Researcher: The target is the sulfurtransferase complex subunit TusB from a Halieaceae bacterium.

Target sequence: MILHLLHNPALYRDCAALLTEHDTLLLLDDATDDTFIRSLTHLPCAVKVLDSADSRTKGQPLEPQRITVDEWVRLVIAHRHSMTWG

Starting nanobody, numbered sequentially: QVQLQESGGGLVQAGGSLRLSCAASGRTSSLFLTGWFRQAPGKEREFVAAVLSKYGNTYYADSVKGRFTISRDNAKNTVFLQMNSLKPEDTAVYYCAGAKRLHGGLDEDGMDYWGKGTQVTVSS

The predicted pose of the binder on its target:
Amino acid sequence: MILHLLHNPALYRDCAALLTEHDTLLLLDDATDDTFIRSLTHLPCAVKVLDSADSRTKGQPLEPQRITVDEWVRLVIAHRHSMTWG
Amino acid sequence: QVQLQESGGGLVQAGGSLRLSCAASGRTSSLFLTGWFRQAPGKEREFVAAVLSKYGNTYYADSVKGRFTISRDNAKNTVFLQMNSLKPEDTAVYYCAGAKRLHGGLDEDGMDYWGKGTQVTVSS
Repeated sequence: MILHLLHNPALYRDCAALLTEHDTLLLLDDATDDTFIRSLTHLPCAVKVLDSADSRTKGQPLEPQRITVDEWVRLVIAHRHSMTWG
Repeated sequence: QVQLQESGGGLVQAGGSLRLSCAASGRTSSLFLTGWFRQAPGKEREFVAAVLSKYGNTYYADSVKGRFTISRDNAKNTVFLQMNSLKPEDTAVYYCAGAKRLHGGLDEDGMDYWGKGTQVTVSS
């Protein structure tokens, strides 16, 4: 069970290749971009995104759960292993 | 490379207050978080409090919540721990610690940099 922290959309294909149904993908920094999120298709695991002050991503094919900074910290604490992309 | 220097430790009566300072130097822009740990004699080092550099969010161990306040002065790369309502159980060496990114949780394994520590002794 791995928490994947994706900061850079350019690393998405490499990150996605390692995802399992037991993992979680968290989108951060440049990977919170609406255009990038709209490009995502079905993934084998939960997808979460760090919420911004401007949350305009509703109605997309993949709707990541929006989380706060406090929820981000709790996710990292709850996972024994994490991988950082970018 | 980041260097962390603690100050402000000492002897205080139960119910008293102390303010610890942690001055960061070197490549301080690489710090994602700065925090405090403590180690009492014969015990493992434990998390006390942390603050995120960019976001300003703060986190506390349950044992100090409501009594301790962590804060940051960005202009001086300094993090403070205000310790109020001190108890003899708070007696420990207090360490400043920092991390370049949020990894491994808010525990020893998640920290990249450590200060040398400052002694806090709370007398009954």

Modeller: Every structure and outcome here is a prediction, and none rests on measured binding.

Researcher: The first design changes the binder's lysine 54 to glycine, tyrosine 55 to phenylalanine and arginine 101 to serine. Lys54 has no steady contact, Tyr55 lies against the target's Leu50, Val69 and Trp72, and Arg101 against its Thr84. Assess whether these mutations damage predicted binding.

Modeller: They do; modelled binding suffers, and the starting design remains the current lead. No reliable pose emerges, so the loss can't be traced to the missing hydroxyl or either missing charge.

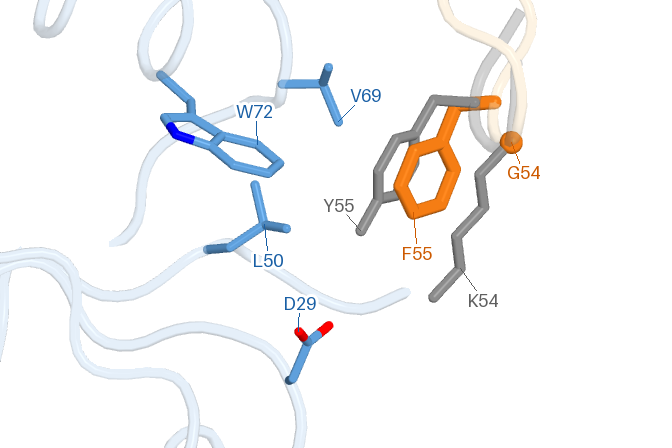
Tyrosine 55 to phenylalanine and lysine 54 to glycine, overlaid on the earlier pose, with old side chains gray, new ones orange and the target's Asp29, Leu50, Val69 and Trp72 blue. The close-ups each come from a single predicted structure, whose polar contacts are dashed; a bond that most other predictions lack is treated as absent in the text.

Researcher: In CDR3, Leu102 contacts the target's Trp72, Val73 and Val76, and Leu106 its Ile77. Is binding gained or reduced with leucine 102 to phenylalanine and leucine 106 to phenylalanine?

Modeller: Predicted binding is gained, and this becomes the current lead. Phe102 keeps the target's Val73 and Val76 but loses Trp72, while Phe106 spans Val73 and Ile77. The binder's Arg101 also reaches the target's His7. The larger rings probably cover this hydrophobic helix face better.

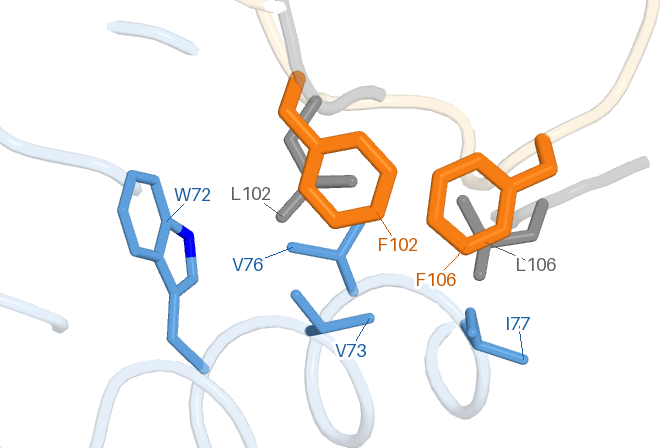
Leucines 102 and 106 to phenylalanine, beside the target's Trp72, Val73, Val76 and Ile77.

Researcher: Is binding impaired by glycine 104 to asparagine and phenylalanine 106 to tyrosine? Gly104 grazes the target's Val76, and Phe106 covers its Val73 and Ile77.

Modeller: Yes, it's predicted to be impaired, so both are dropped. Asn104 still only grazes, and Tyr106 loses the target's Val73. A hydroxyl may suit this nonpolar patch poorly, though Asn104 could contribute.

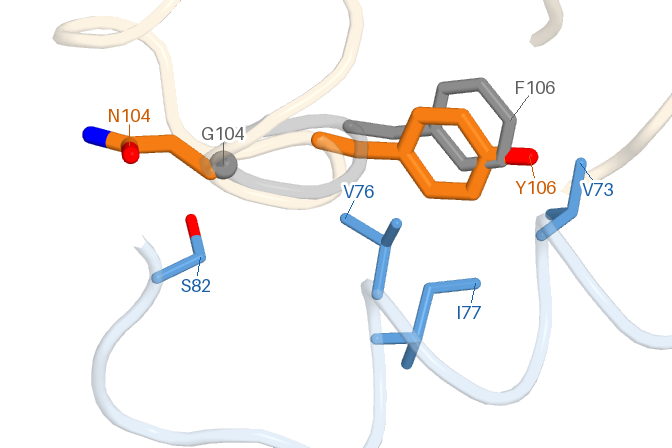
Phenylalanine 106 to tyrosine and glycine 104 to asparagine, near the target's Val73, Val76 and Ile77.

Researcher: Phe32 in CDR1 rests on the target's Trp72. In CDR2, Asn57 and Tyr59 hydrogen-bond to its Asp70 and touch Val69 and Val73, respectively. Are phenylalanine 32 to histidine, asparagine 57 to leucine and tyrosine 59 to isoleucine bad news?

Modeller: Yes, very bad news for predicted binding, and the current lead stands. The binder has no dependable placement. Leucine and isoleucine side chains cannot donate hydrogen bonds, so stranding the target's Asp70 is a plausible cause.

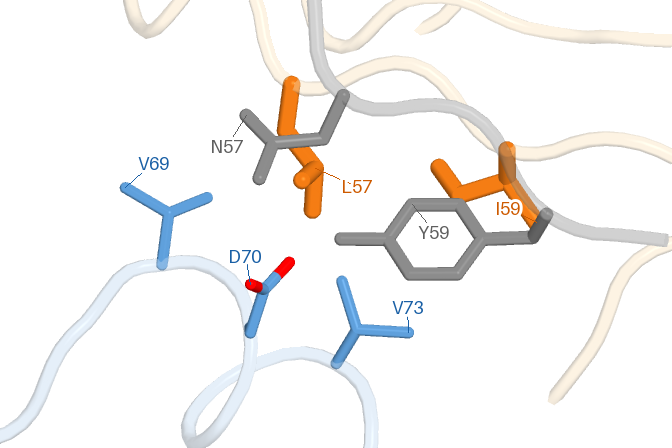
Asparagine 57 to leucine and tyrosine 59 to isoleucine, by the target's Val69, Asp70 and Val73.

Researcher: Assess whether phenylalanine 32 to leucine and asparagine 57 to phenylalanine damage binding. The old residues meet the target's Trp72 and its Val69 and Asp70, respectively.

Modeller: They do; predicted binding suffers badly, and neither is kept. The pose is uncertain, but replacing a small amide with a bulky ring may deprive the target's Asp70 of a partner.

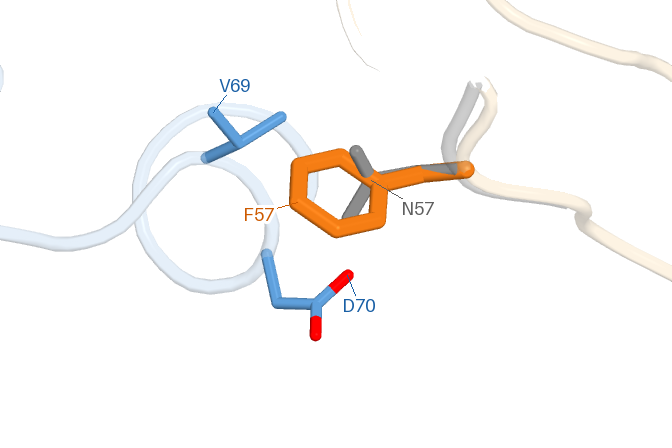
Asparagine 57 to phenylalanine, overlaid on the earlier pose near the target's Val69 and Asp70.

Researcher: Is binding gained or reduced with phenylalanine 32 to histidine and tyrosine 55 to isoleucine? Both old rings touch the target's Trp72, and Tyr55 also its Leu50 and Val69.

Modeller: Sharply reduced in the prediction, so the current lead holds. No convincing complex forms. Histidine is more polar and isoleucine lacks a flat ring, so either might weaken packing around the target's tryptophan.

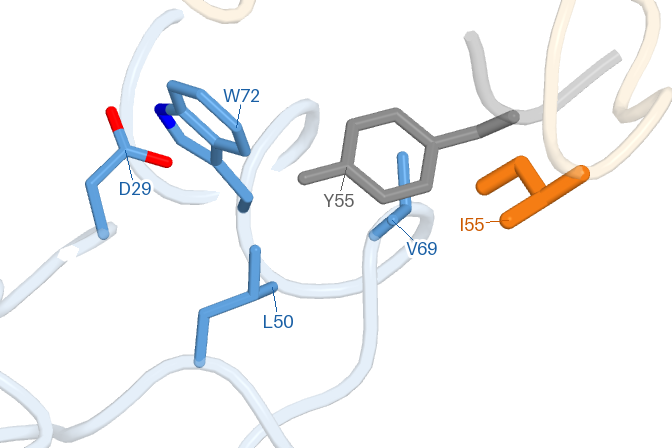
Tyrosine 55 to isoleucine, by the target's Leu50, Val69 and Trp72.

Researcher: Thr34 has no steady contact, Arg101 touches the target's His7 and hydrogen-bonds to its Gly86 backbone, and Gly104 skims its Val76. Is binding impaired by threonine 34 to methionine, arginine 101 to tyrosine and glycine 104 to phenylalanine?

Modeller: Yes, modelled binding is impaired, and all are discarded. Tyr101 only brushes the target's Thr84 and Gly86, while Met34 and Phe104 find no lasting partner. Losing arginine's hydrogen bond is a likely contributor.

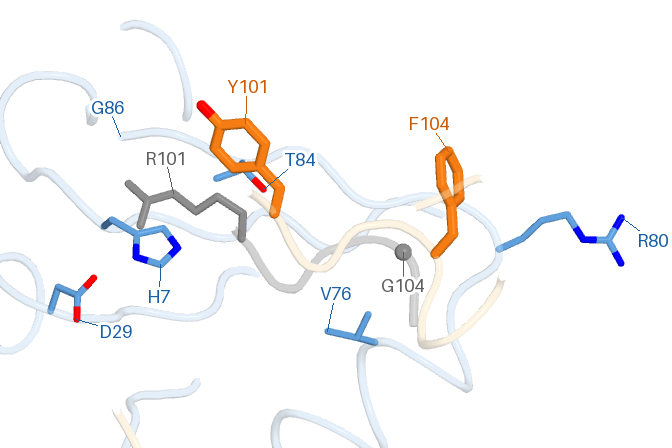
Arginine 101 to tyrosine and glycine 104 to phenylalanine, near the target's His7, Val76, Thr84 and Gly86.

Researcher: Are phenylalanine 32 to tyrosine and arginine 101 to proline bad news? The old residues engage the target's Trp72 and its His7 and Gly86, respectively.

Modeller: Yes, predicted binding falls steeply, leaving the current lead in place. No trustworthy pose remains. Proline cannot supply arginine's hydrogen bond and may distort CDR3, though its effect isn't isolated.

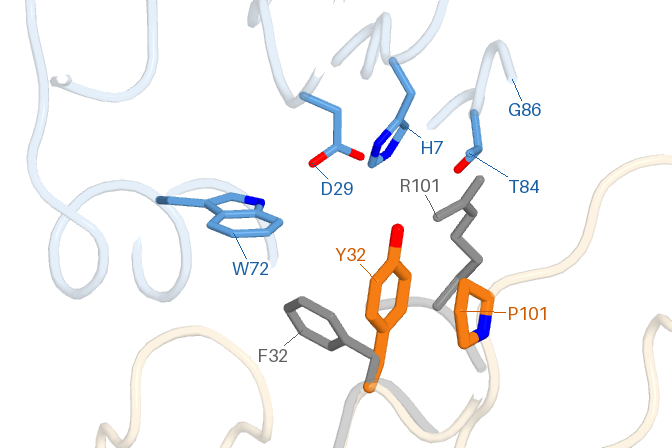
Phenylalanine 32 to tyrosine and arginine 101 to proline, overlaid on the earlier pose by the target's His7, Trp72 and Gly86.

Researcher: Tyr59 contacts the target's Asp70 and Val73, and Phe102 its Val73 and Val76. Assess whether tyrosine 59 to isoleucine and phenylalanine 102 to arginine damage binding.

Modeller: They do, severely in the prediction, and neither is kept. The binder's position is unresolved. Presumably a charge against valines is costly, as is removing a hydrogen-bond donor.

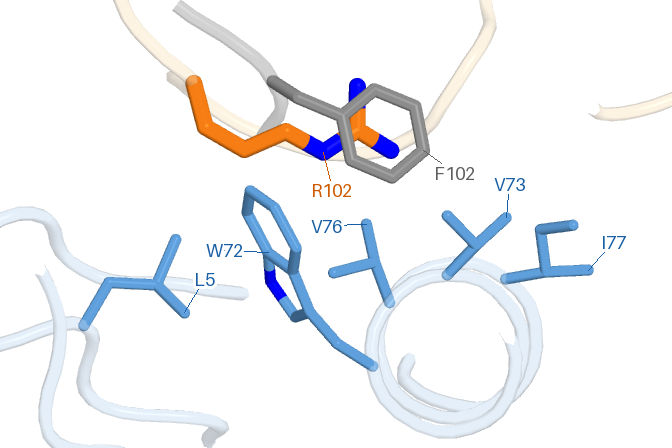
Phenylalanine 102 to arginine, near the target's Trp72, Val73 and Val76.

Researcher: Is binding gained or reduced with tyrosine 55 to aspartate and phenylalanine 102 to tyrosine? Tyr55 covers the target's Leu50, Val69 and Trp72, and Phe102 its Val73 and Val76.

Modeller: Predicted binding is greatly reduced, so the current lead stays. There's no credible pose to inspect, but both mutations bring polar groups to hydrophobic surfaces, which may favor water over contact.

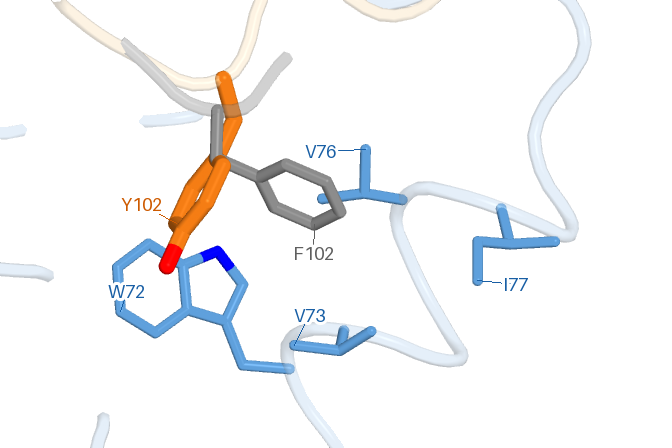
Phenylalanine 102 to tyrosine, overlaid on the earlier pose by the target's Trp72, Val73 and Val76.

Researcher: His103 hydrogen-bonds through its backbone to the target's Ser82, Gly104 grazes its Val76, and Asp107 has no steady contact. Is binding impaired by histidine 103 to glycine, glycine 104 to arginine and aspartate 107 to arginine?

Modeller: Not at all; predicted binding is enhanced, making this the current lead. Gly103 keeps the backbone bond, Arg104 brushes the target's Val76 and Ser82, and Arg107 its Arg80. These faint contacts don't explain the gain; loop shape or overall charge might.

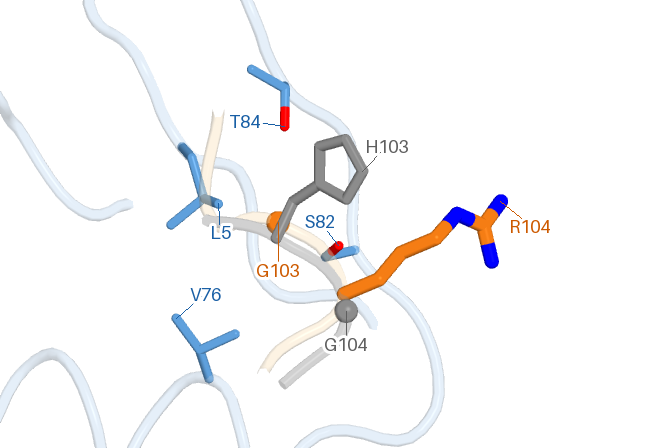
Histidine 103 to glycine and glycine 104 to arginine, near the target's Val76, Ser82 and Thr84.

Researcher: Are glycine 103 to valine, arginine 104 to glutamate and glycine 105 to serine bad news? Gly103 has that backbone bond, Arg104 skims the target's Val76 and Ser82, and Gly105 its Val76.

Modeller: Yes, very bad news in the prediction, and all are dropped. No reliable complex appears. Reversing the charge or restricting a glycine-dependent turn could be responsible.

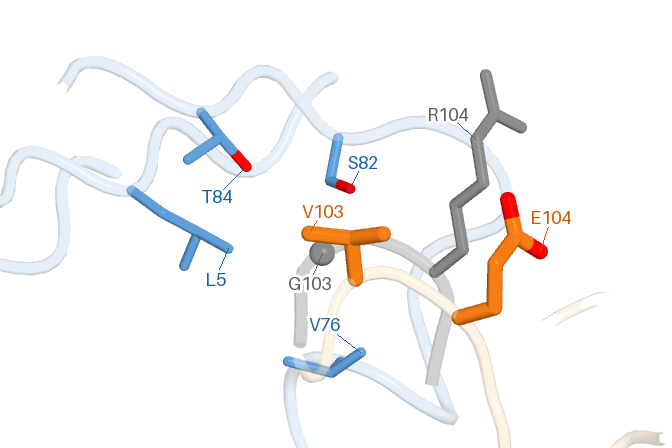
Glycine 103 to valine and arginine 104 to glutamate, near the target's Val76, Ser82 and Thr84.

Researcher: Assess whether tyrosine 55 to glycine, tyrosine 59 to glutamate and phenylalanine 102 to histidine damage binding. Together the old rings cover the target's Leu50, Val69, Trp72, Val73 and Val76, and Tyr59 hydrogen-bonds to its Asp70.

Modeller: They do; modelled binding suffers heavily, and the current lead stands. The pose is undetermined, probably because so much hydrophobic packing disappears at once.

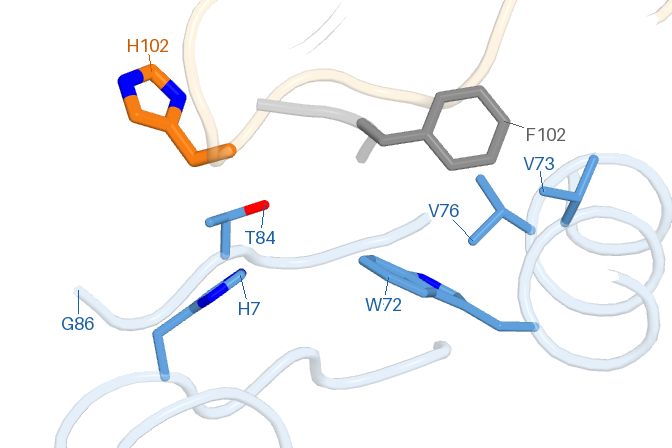
Phenylalanine 102 to histidine, overlaid on the earlier pose by the target's Trp72, Val73 and Val76.

Researcher: Phe32 touches the target's Trp72, Tyr59 its Asp70 and Val73, and Arg107 just reaches its Arg80. Is binding gained or reduced with phenylalanine 32 to tyrosine, tyrosine 59 to glutamate and arginine 107 to tyrosine?

Modeller: Reduced, as predicted, so none is kept. Tyr32 retains the target's Trp72, adds His7 and hydrogen-bonds to Asp29. That aspartate's salt bridge shifts from the binder's Arg101 to Lys54, and Phe102 reaches the target's Trp72. Tyr107 has no steady contact. Glu59 keeps the target's Val73 but loses the bond to Asp70, and repulsion between those acids may outweigh the new contacts.

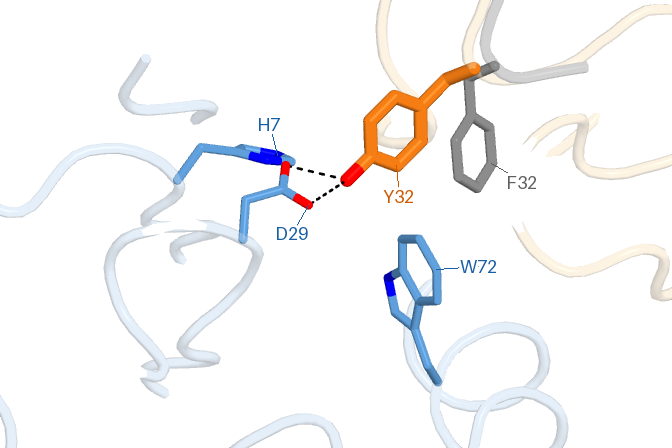
Phenylalanine 32 to tyrosine, beside the target's His7, Asp29 and Trp72.

Researcher: Is binding impaired by phenylalanine 32 to leucine and glycine 103 to arginine? Phe32 rests on the target's Trp72, and Gly103 bonds to its Ser82.

Modeller: No, predicted binding is preserved, and the current lead is unchanged. Leu32 still meets the target's Trp72, now joined by Phe102. Arg103 keeps the Ser82 bond, which needs only backbone. Leucine's tolerance here suggests that Phe57 drove the earlier loss when they were paired.

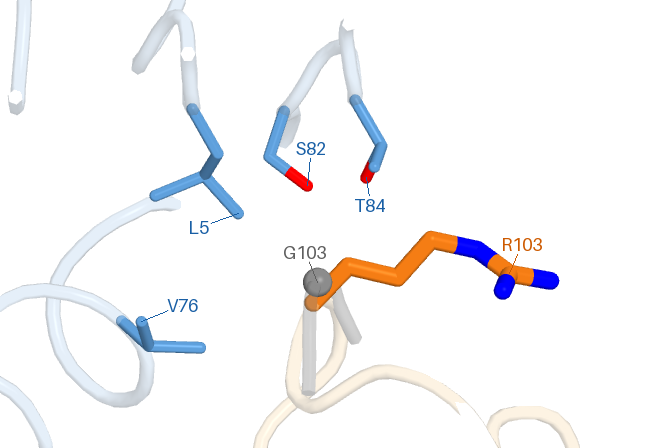
Glycine 103 to arginine, near the target's Val76, Ser82 and Thr84.

Researcher: Are phenylalanine 32 to leucine and serine 53 to arginine bad news? Phe32 contacts the target's Trp72, while Ser53 in CDR2 has no steady partner.

Modeller: No, they're good news for predicted binding, and this becomes the current lead. Leu32 and Phe102 both touch the target's Trp72, as in the preceding design. That hints at a role for Arg53, but it makes no lasting contact, so the gain is unexplained.

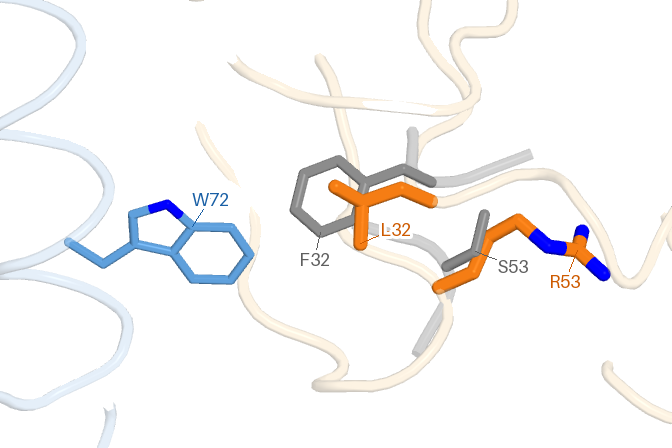
Phenylalanine 32 to leucine and serine 53 to arginine, with the target's Trp72.

Researcher: Assess whether lysine 100 to arginine and aspartate 109 to glutamate damage binding. Neither CDR3 residue steadily touches the target.

Modeller: They don't; predicted binding is stable, and the current lead stays. Both replacements preserve charge and remain out of contact, which probably explains it.

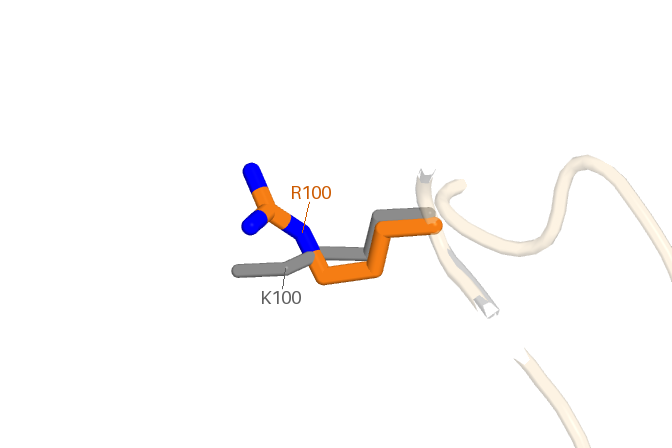
Lysine 100 to arginine, with no target residue close enough to draw.

Researcher: Is binding gained or reduced with threonine 34 to methionine and aspartate 109 to glutamate? Neither old residue has a steady target contact.

Modeller: Neither; it's essentially unchanged in the prediction, and they aren't adopted. Both stay off the interface, suggesting that Met34 contributed little to the earlier loss alongside Tyr101 and Phe104.

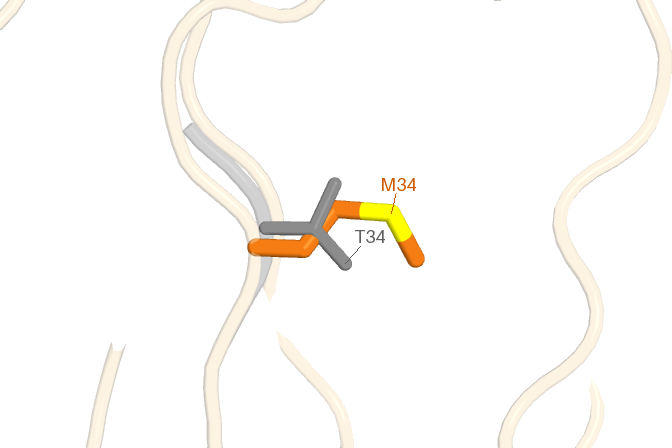
Threonine 34 to methionine, with no target residue near enough to show.

Researcher: Phe102 covers the target's Trp72, Val73 and Val76, and Gly103 has its backbone bond to the target's Ser82. Is binding impaired by phenylalanine 102 to methionine and glycine 103 to threonine?

Modeller: Not at all; predicted binding is enhanced, giving a new current lead. Flexible, nonpolar Met102 keeps the same partners. Thr103 lies along the target's Ser82, Met83 and Thr84, hydrogen-bonding to Thr84 instead of Ser82. Added contact with this strand probably helps, though neither mutation is isolated. Threonine branches like valine, so branching alone is unlikely to explain the Val103 design's loss.

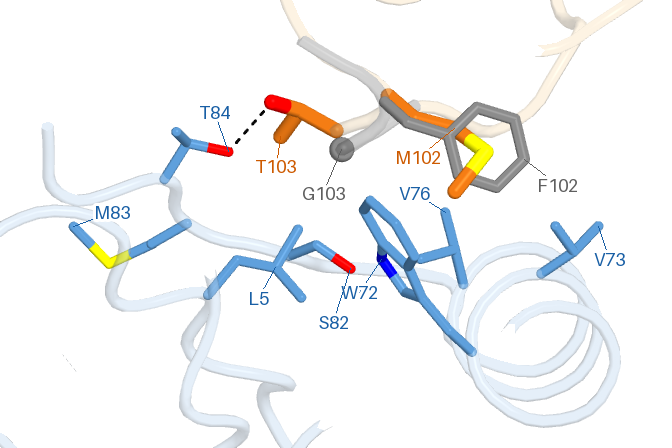
Phenylalanine 102 to methionine and glycine 103 to threonine, by the target's Trp72, Val73, Val76, Ser82, Met83 and Thr84.

Researcher: Which design is best overall?

Modeller: That one, with a confidently modelled interface and far better predicted binding than the start. It carries forward Leu32, Arg53, Met102, Thr103, Arg104, Phe106 and Arg107.

Final sequence: QVQLQESGGGLVQAGGSLRLSCAASGRTSSLLLTGWFRQAPGKEREFVAAVLRKYGNTYYADSVKGRFTISRDNAKNTVFLQMNSLKPEDTAVYYCAGAKRMTRGFREDGMDYWGKGTQVTVSS

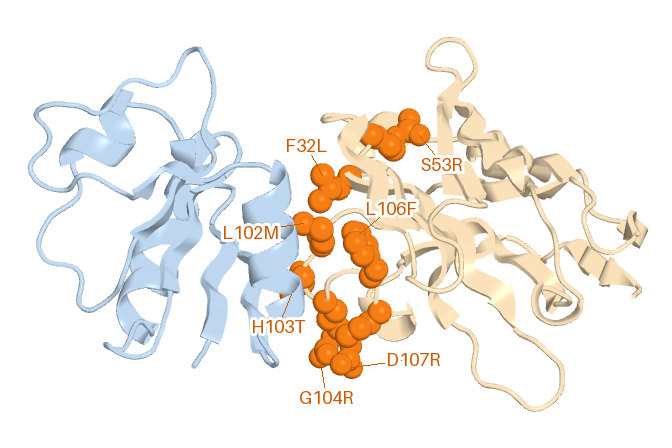
The final complex, with the target pale blue, the binder pale orange and side chains that differ from the start as orange spheres.

Researcher: What does this target want from a binder?

Modeller: The predictions favor hydrophobic cover for the target's helix from Val69 to Ile77: leucine or phenylalanine at binder position 32, tyrosine at 55, methionine or phenylalanine at 102, and phenylalanine at 106. They also favor polar partners around that patch. The binder's Asn57 and Tyr59 hydrogen-bond to the target's Asp70, Lys54 pairs with its Asp29, Arg101 reaches its His7 and Gly86 backbone, and Thr103 bonds to its Thr84. Arginines at 53, 104 and 107 accompany gains without a clear contact explanation.

The predictions argue against polar or charged replacements at 55, 102 and 106, removing the donors at 57 and 59, replacing Arg101, and acids at 59 or 104. Because the mutations come in combinations, each single-position preference remains an inference.